Mutations in a nanobody designed against a Flavobacterium DUF4248 protein

The target is a DUF4248 domain-containing protein from Flavobacterium, possibly a single domain of it. The site for the nanobody is mostly helical and carries several acidic side chains.

Target sequence: MNTQEMELQTLPYSVNKKKLTALYVASGMTERQIRDGINTIIADNRKLPSDKPVNVQNIWNCEFMEFVDTYGLPKGYKK

Starting nanobody: QVQLQESGGGLVQPGGSLRLSCAASGTSISDYNYGWYRQAPGKERELVASIFAGGSKIYAESVEGRFTISRDNVKNTLYLQMNSLKPEDTAMYYCRDGYHSSWGQGTQVTVSS

Predicted starting complex, target first:
């Protein structure tokens, strides 16, 4: 079985940035959009300075959920 | 109940400008994340811009530099300033409250000569 045309997968509870990128590139987003989006969400949620790069690799569940809420579910997934 | 009412759409020539408004009731525009989304015929609904509770903003690549999301906490209203409009911006535009997962009815933007 190489695809699940009629069956949606449940979102993972947590993702790192590499996995997030893989999920959303498959949905047609550019890596720049994904990176900028998740970094903005992290910075807003953790109240990080706007003039510093976001270097953390971990994504809290609430930040991942906010990304999903903002951009929609990745292709083939359900909540 | 949360209600969102979009307005400000219309017919405009390429290169023109429009400002969309989304009046919110039953919720506070400053307390949650809000966004503008659009859907063109035959396409999926896509993000245009979001503003987060902390004030951070995200834009779709296709509108970056041309569109500005903002909010007026006194009027409890979300805005989308749309400049340098192109035919590919033609779509129904929706306001969304991210916490309540509430959508407005939409306002049509048509960019055509």
């Amino acid at each position: 079985m190489n695809t699940q045309e009629m069956e949606l997968q449940t979102l993972p509870y947590s993702v790192n940035k590499k996995k997030l990128t893989a999920l959303y590139v498959a949905s047609g987003m550019t890596e720049r959009q994904i990176r900028d989006g998740i970094n903005t969400i992290i910075a807003d949620n953790r109240k990080l300075p706007s003039d510093k790069p976001v270097n953390v690799q971990n994504i809290w569940n609430c930040e991942f959920m906010e990304f999903v809420d903002t951009y929609g579910l990745p292709k083939g997934y359900k909540k | 109940q949360v209600q969102l009412q979009e307005s400000g759409g219309g017919l405009v020539q390429p290169g023109g400008s429009l400002r969309l408004s989304c009046a919110a009731s039953g919720t506070s525009i400053s307390d949650y994340n809000y966004g503008w989304y659009r859907q063109a015929p035959g396409k999926e609904r896509e993000l245009v811009a979001s503003i987060f509770a902390g004030g951070s903003k995200i834009y779709a690549e296709s509108v970056e530099g041309r569109f500005t999301i903002s909010r007026d906490n006194v009027k409890n209203t979300l805005y989308l300033q749309m400049n340098s409009l192109k035919p590919e911006d033609t779509a129904m535009y929706y306001c969304r409250d991210g916490y309540h997962s509430s959508w407005g009815q939409g306002t049509q933007v048509t960019v055509s000569s």

All structures and binding effects described here are computed, and none has been measured experimentally. Residues are numbered sequentially along each chain, without an antibody numbering scheme.

In the starting model, the nanobody's CDR2 loop gathers around target D44, hydrogen bonding to it through G54, G55 and S56, while binder F52 and I58 pack against the same helix. Binder N33 in CDR1 bonds to target E66, and R96 in CDR3 pairs with target D69. The framework reaches target R32, Q33, T70 and Y71. Each round mutates the best design so far, called the template, and is compared with it. Mutations carry forward only when the variant becomes the template.

Round 1 tests S56H in CDR2, where serine rests against target D44 and bonds to it through both backbone and hydroxyl. Computed binding goes down sharply. The variant has no reliable placement on the target, possibly because histidine cannot reproduce the hydroxyl's bond to the carboxylate.

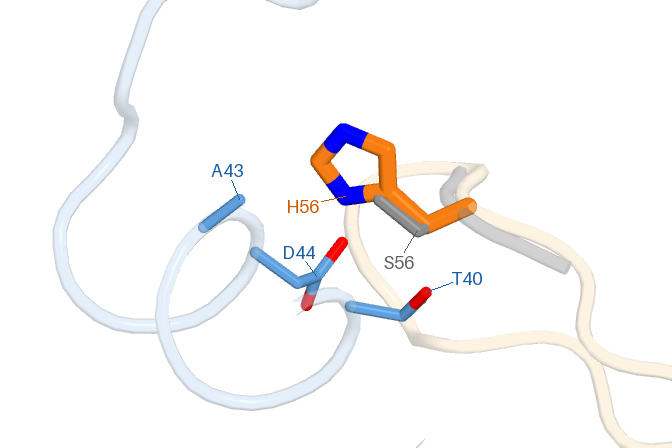
S56H overlaid on the template's pose, with the old side chain in gray, the new one in orange, and target T40, A43 and D44 in blue. Here and below, any dashes link polar atoms that lie close in one sampled model; the text follows the consensus of the predictions, so the two can differ.

Round 2 makes N33R, replacing the CDR1 asparagine that lies against target E66 and hydrogen bonds to it. Computed binding goes far down, and the bound arrangement is uncertain. Although arginine complements the nearby acids in charge, it may be too long for this position.

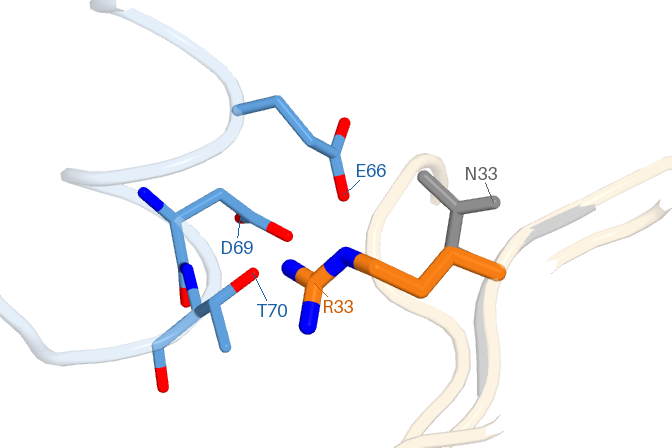
N33R overlaid on the template's pose, with target E66, D69 and T70.

Round 3 introduces G98N in CDR3, at a glycine that only grazes target D69. Computed binding goes up, and the variant becomes the template. The asparagine lightly touches target D69 and T70, while binder N33 loses its bond to E66, F52 its packing against E66, and R96 its salt bridge with D69. These contacts do not explain the gain.

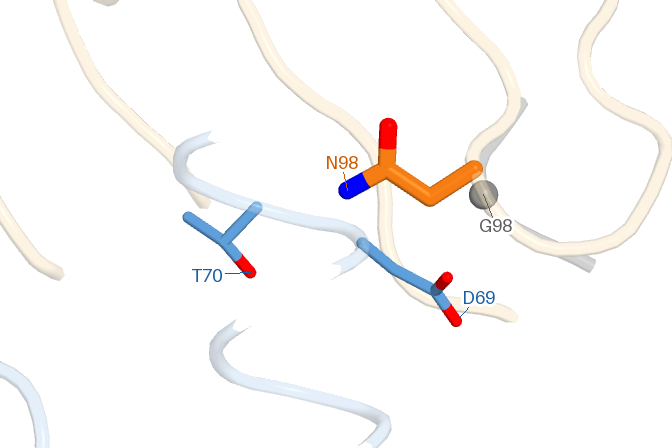
G98N beside target D69 and T70.

In round 4, F52W enlarges the CDR2 ring that lies against target I41 and D44. The mutation sends computed binding steeply down. No dependable complex emerges, which suggests that the space suits a phenyl ring better than the larger indole.

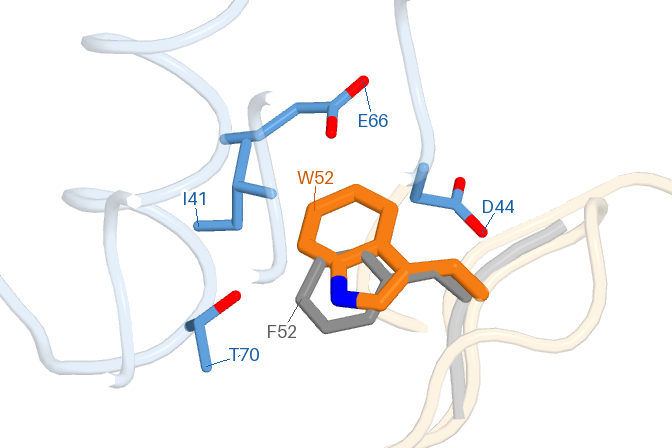
F52W overlaid on the template's pose, with target I41, D44, E66 and T70.

Round 5 combines F52N, S56R and K57T in CDR2. The phenylalanine contacts target I41 and D44, the serine bonds to D44, and the lysine brushes T40. Computed binding goes down by a wide margin, with no settled binding mode. Losing both ring and hydroxyl is a plausible cause, but the three effects cannot be separated.

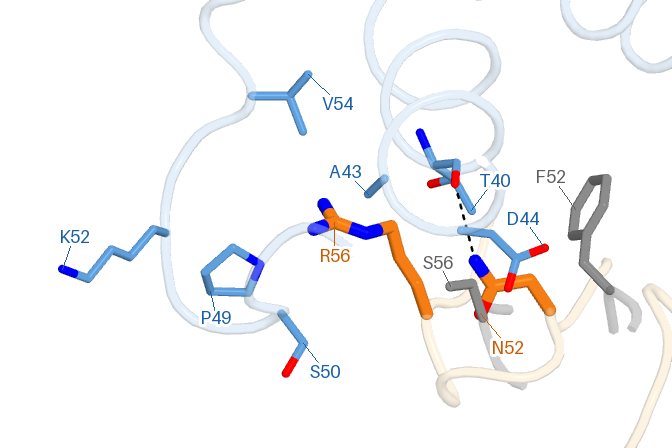
S56R and F52N, with target residues including T40, A43, D44 and P49.

Round 6 tries F52P, replacing the ring that covers target I41 and D44. Computed binding goes down heavily, and the nanobody cannot be placed with confidence. Proline probably leaves much of that surface uncovered and may also distort the CDR2 backbone.

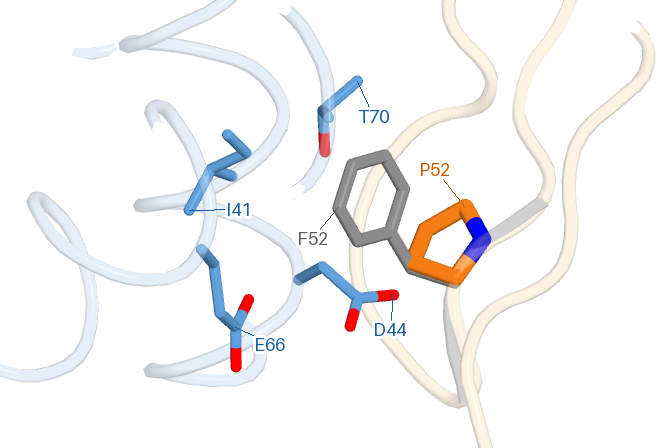
F52P overlaid on the template's pose, with target I41, D44, E66 and T70.

Round 7 makes G54T at a CDR2 glycine whose backbone bonds to target D44. Computed binding goes down. Threonine touches D44 and forms its own hydrogen bond to it, and binder N33 and E61 gain bonds to target E66 and T30, respectively. However, the backbone bonds from binder positions 54 to 56 to D44 disappear, as does the packing of I58 against target G37. The branched side chain appears to disturb the loop's fit around the aspartate.

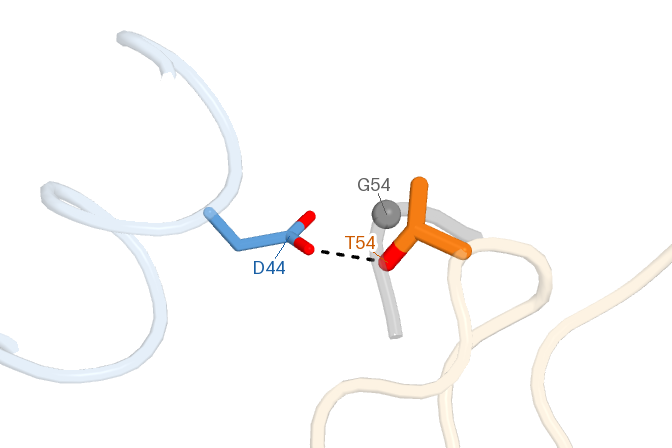
G54T beside target D44.

Round 8 introduces A53R in CDR2, where alanine makes only marginal contact with target D44. Computed binding goes up, so R53 joins N98 in the template. Arginine skims target D44, N45 and E66, and binder N33 recovers its hydrogen bond to E66. A positive charge near two acids may help, although R53 forms no defined salt bridge.

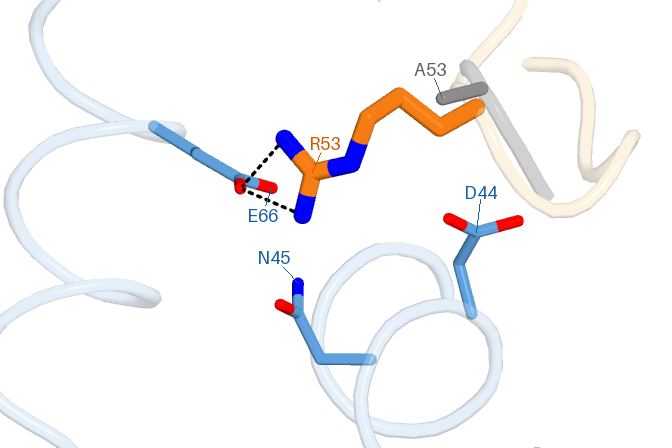
A53R with target D44, N45 and E66.

Round 9 tests S56K, exchanging the hydroxyl bonded to target D44 for a long, positively charged side chain. Here computed binding goes down. Lysine keeps the backbone bond to D44, lies along target A43 and D44, and bonds to the backbone of target L48, while binder N33 and F52 gain packing. These additions apparently do not repay the loss of serine's side-chain bond.

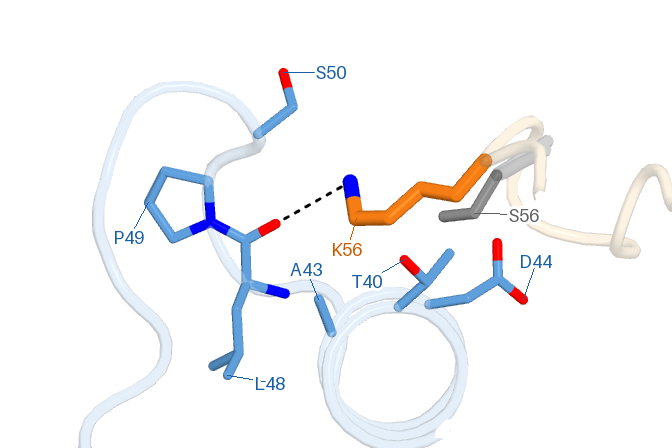
S56K with target residues including A43, D44 and L48.

In round 10, G54R adds a side chain where glycine meets target D44 through a backbone bond. The change brings computed binding down. That bond survives, arginine rests against target D44 and K47, and binder E64 gains a salt bridge with target R32. Repulsion from the nearby K47 may contribute, but the threonine result suggests that losing glycine is costly in itself.

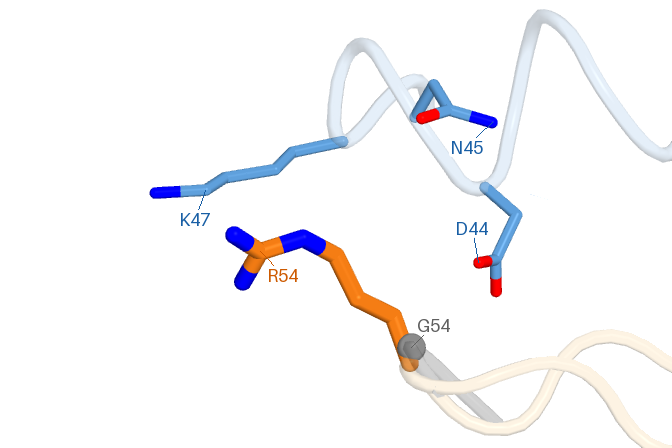
G54R with target D44, N45 and K47.

Round 11 makes S56Y, putting a phenol in place of the serine bonded to target D44. Computed binding goes down markedly. Tyrosine lies against target D36 and T40 instead, and binder G55 and F52 also lose their interactions with D44. Contacts around target D69 and T70 rearrange, suggesting that the nanobody shifts once its hold on the aspartate loosens.

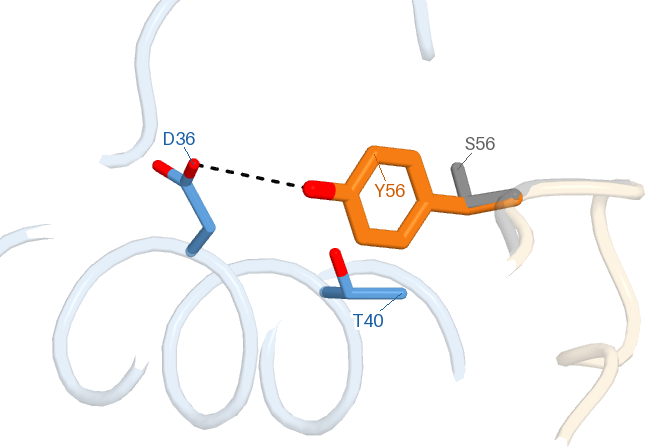
S56Y with target D36 and T40, the template overlaid on the variant's pose.

Round 12 combines S56R, I58M and N98L. In the template, S56 bonds to target D44, I58 in CDR2 sits against target G37 and T40, and N98 lightly contacts target D69 and T70. Together the mutations drive computed binding far down and leave no trustworthy pose. The other results at position 56 make S56R a suspect, though it is not tested alone.

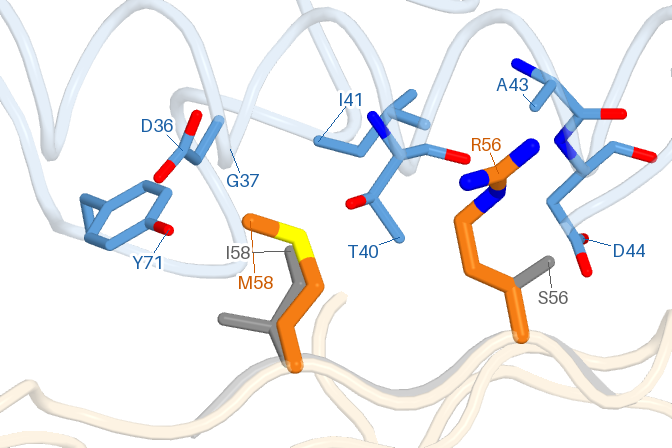
I58M and S56R overlaid on the template's pose, with target residues including G37, T40 and D44.

Round 13 tries S56T, which adds a methyl group to the serine bonded to target D44. Computed binding goes down sharply. Threonine touches target T40 but makes neither of serine's bonds to D44. Binder G55 also loses its bond to D44, and I58 its packing against target G37. A hydroxyl alone seems insufficient, perhaps because the branch prevents it from facing the carboxylate.

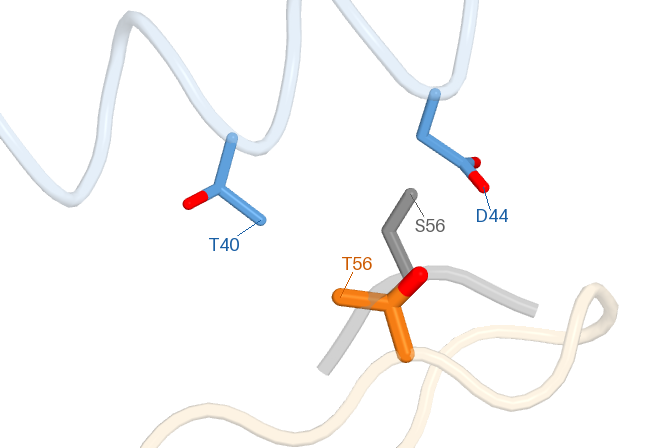
S56T with target T40 and D44.

Round 14 introduces I58F where isoleucine meets the target helix at G37 and T40. Computed binding goes a long way down, and the model finds no convincing placement. A helical glycine lets a neighboring side chain approach closely, but a rigid aromatic ring may be too bulky for this spot.

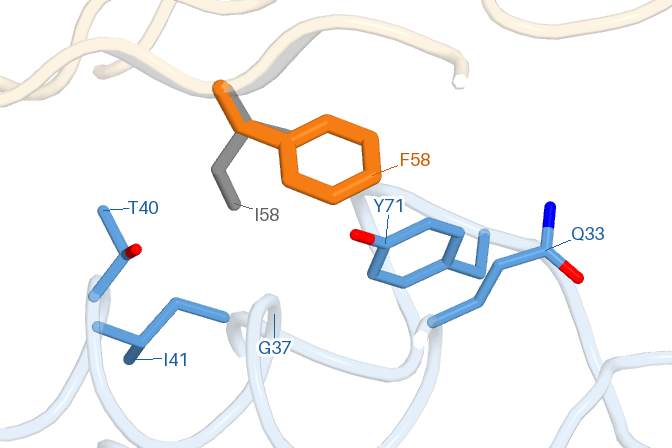
I58F overlaid on the template's pose, with target Q33, G37, T40, I41 and Y71.

In round 15, F52K substitutes a flexible cation for the ring against target I41 and D44. Computed binding goes down steeply, leaving the new contacts uncertain. Any attraction to the nearby acids probably fails to make up for the lost nonpolar packing.

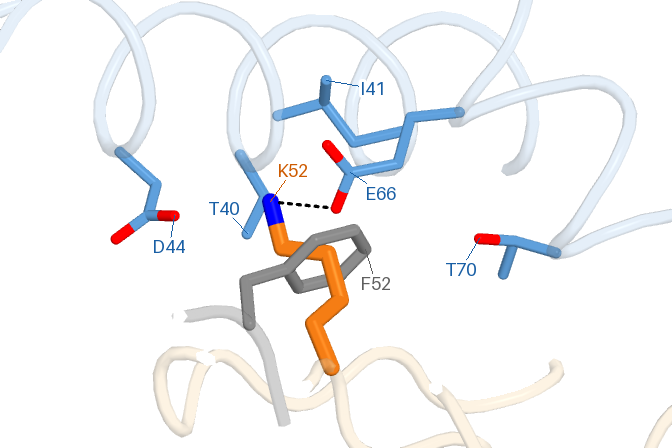
F52K with target T40, I41, D44, E66 and T70.

Round 16 makes G54L at the glycine whose backbone bonds to target D44. This takes computed binding far down. Leucine retains the bond and contacts target D44 and K47, while binder N33 loses its bond to target E66. The contacts do not fully explain so large a drop. With polar, charged and nonpolar replacements all disfavored, the loop may need glycine's small size or backbone freedom.

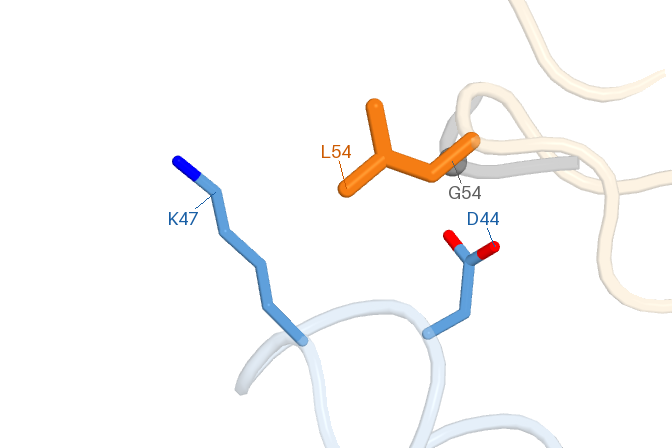
G54L with target D44 and K47.

Round 17 tests F52N alone, placing a small amide where the ring meets target I41 and D44. Computed binding goes down greatly, with no well-defined complex. Asparagine is probably too short and polar to replace the ring, and this mutation could have been enough to cause the drop in round 5.

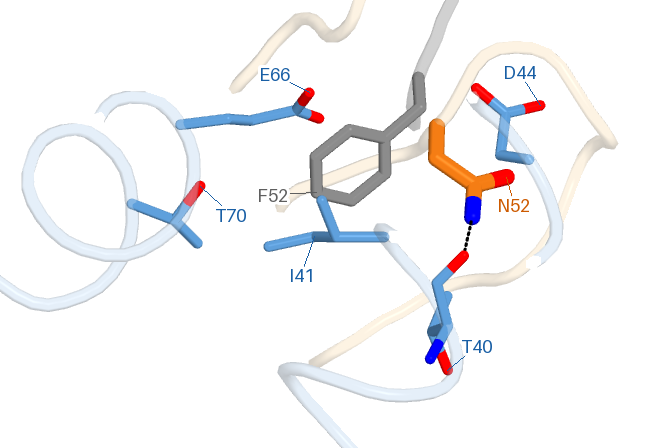
F52N with target T40, I41, D44, E66 and T70.

Round 18 combines Y34H, R53K and I58L. Binder Y34 in CDR1 has no persistent target contact, R53 skims target D44, N45 and E66, and I58 lies against target G37 and T40. Computed binding goes up, and all three mutations enter the template. K53 hydrogen bonds to target N45 and forms a salt bridge with E66, L58 extends the packing to target D36, and H34 still has no lasting contact. Binder F52 and E61 gain packing against target T40 and R32, respectively. The lysine's pairing and the leucine's fit are plausible contributors, but no single mutation can be credited.

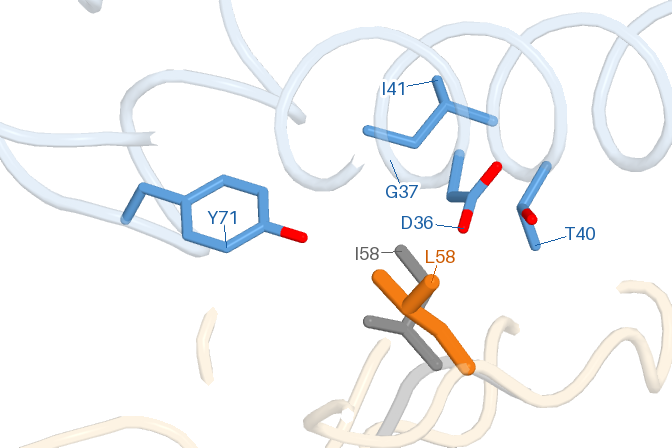
I58L with target D36, G37, T40, I41 and Y71.

The round 18 variant is the best design overall. It carries Y34H, A53K, I58L and G98N, its computed binding is far above that of the starting nanobody, and its interface is predicted with confidence.

Final nanobody: QVQLQESGGGLVQPGGSLRLSCAASGTSISDYNHGWYRQAPGKERELVASIFKGGSKLYAESVEGRFTISRDNVKNTLYLQMNSLKPEDTAMYYCRDNYHSSWGQGTQVTVSS

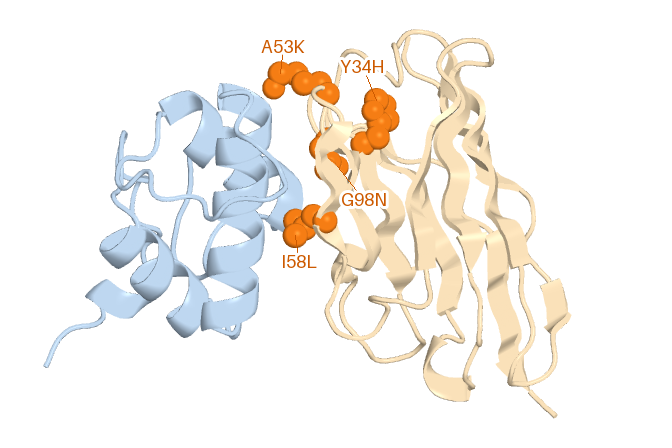
The whole final complex, with the target in pale blue, the binder in pale orange, and side chains that differ from the start as orange spheres.

Against this target, the predictions favor a compact CDR2 loop around target D44, with backbone hydrogen bonds from binder G54, G55 and S56 and a further bond from the serine hydroxyl. Beside the loop, they favor phenylalanine at binder position 52 against target T40, I41 and D44, and an aliphatic residue, isoleucine or leucine, at 58 over target G37 and T40. Supporting contacts link binder N33 to target E66, Y37 to T70, L47 to T70 and Y71, E61 to R32, and R96 to the backbone of D69.

Predicted gains lie at the margins of this core, with a positive side chain at binder position 53 near target N45 and E66 and, for unclear reasons, asparagine at 98. The acidic site does not reward positive charge everywhere, since computed binding goes down when it is placed at binder positions 33, 52, 54 or 56. The predictions also argue against adding a side chain at 54, putting phenylalanine at 58, or replacing F52 or S56, even with residues as similar as tryptophan and threonine.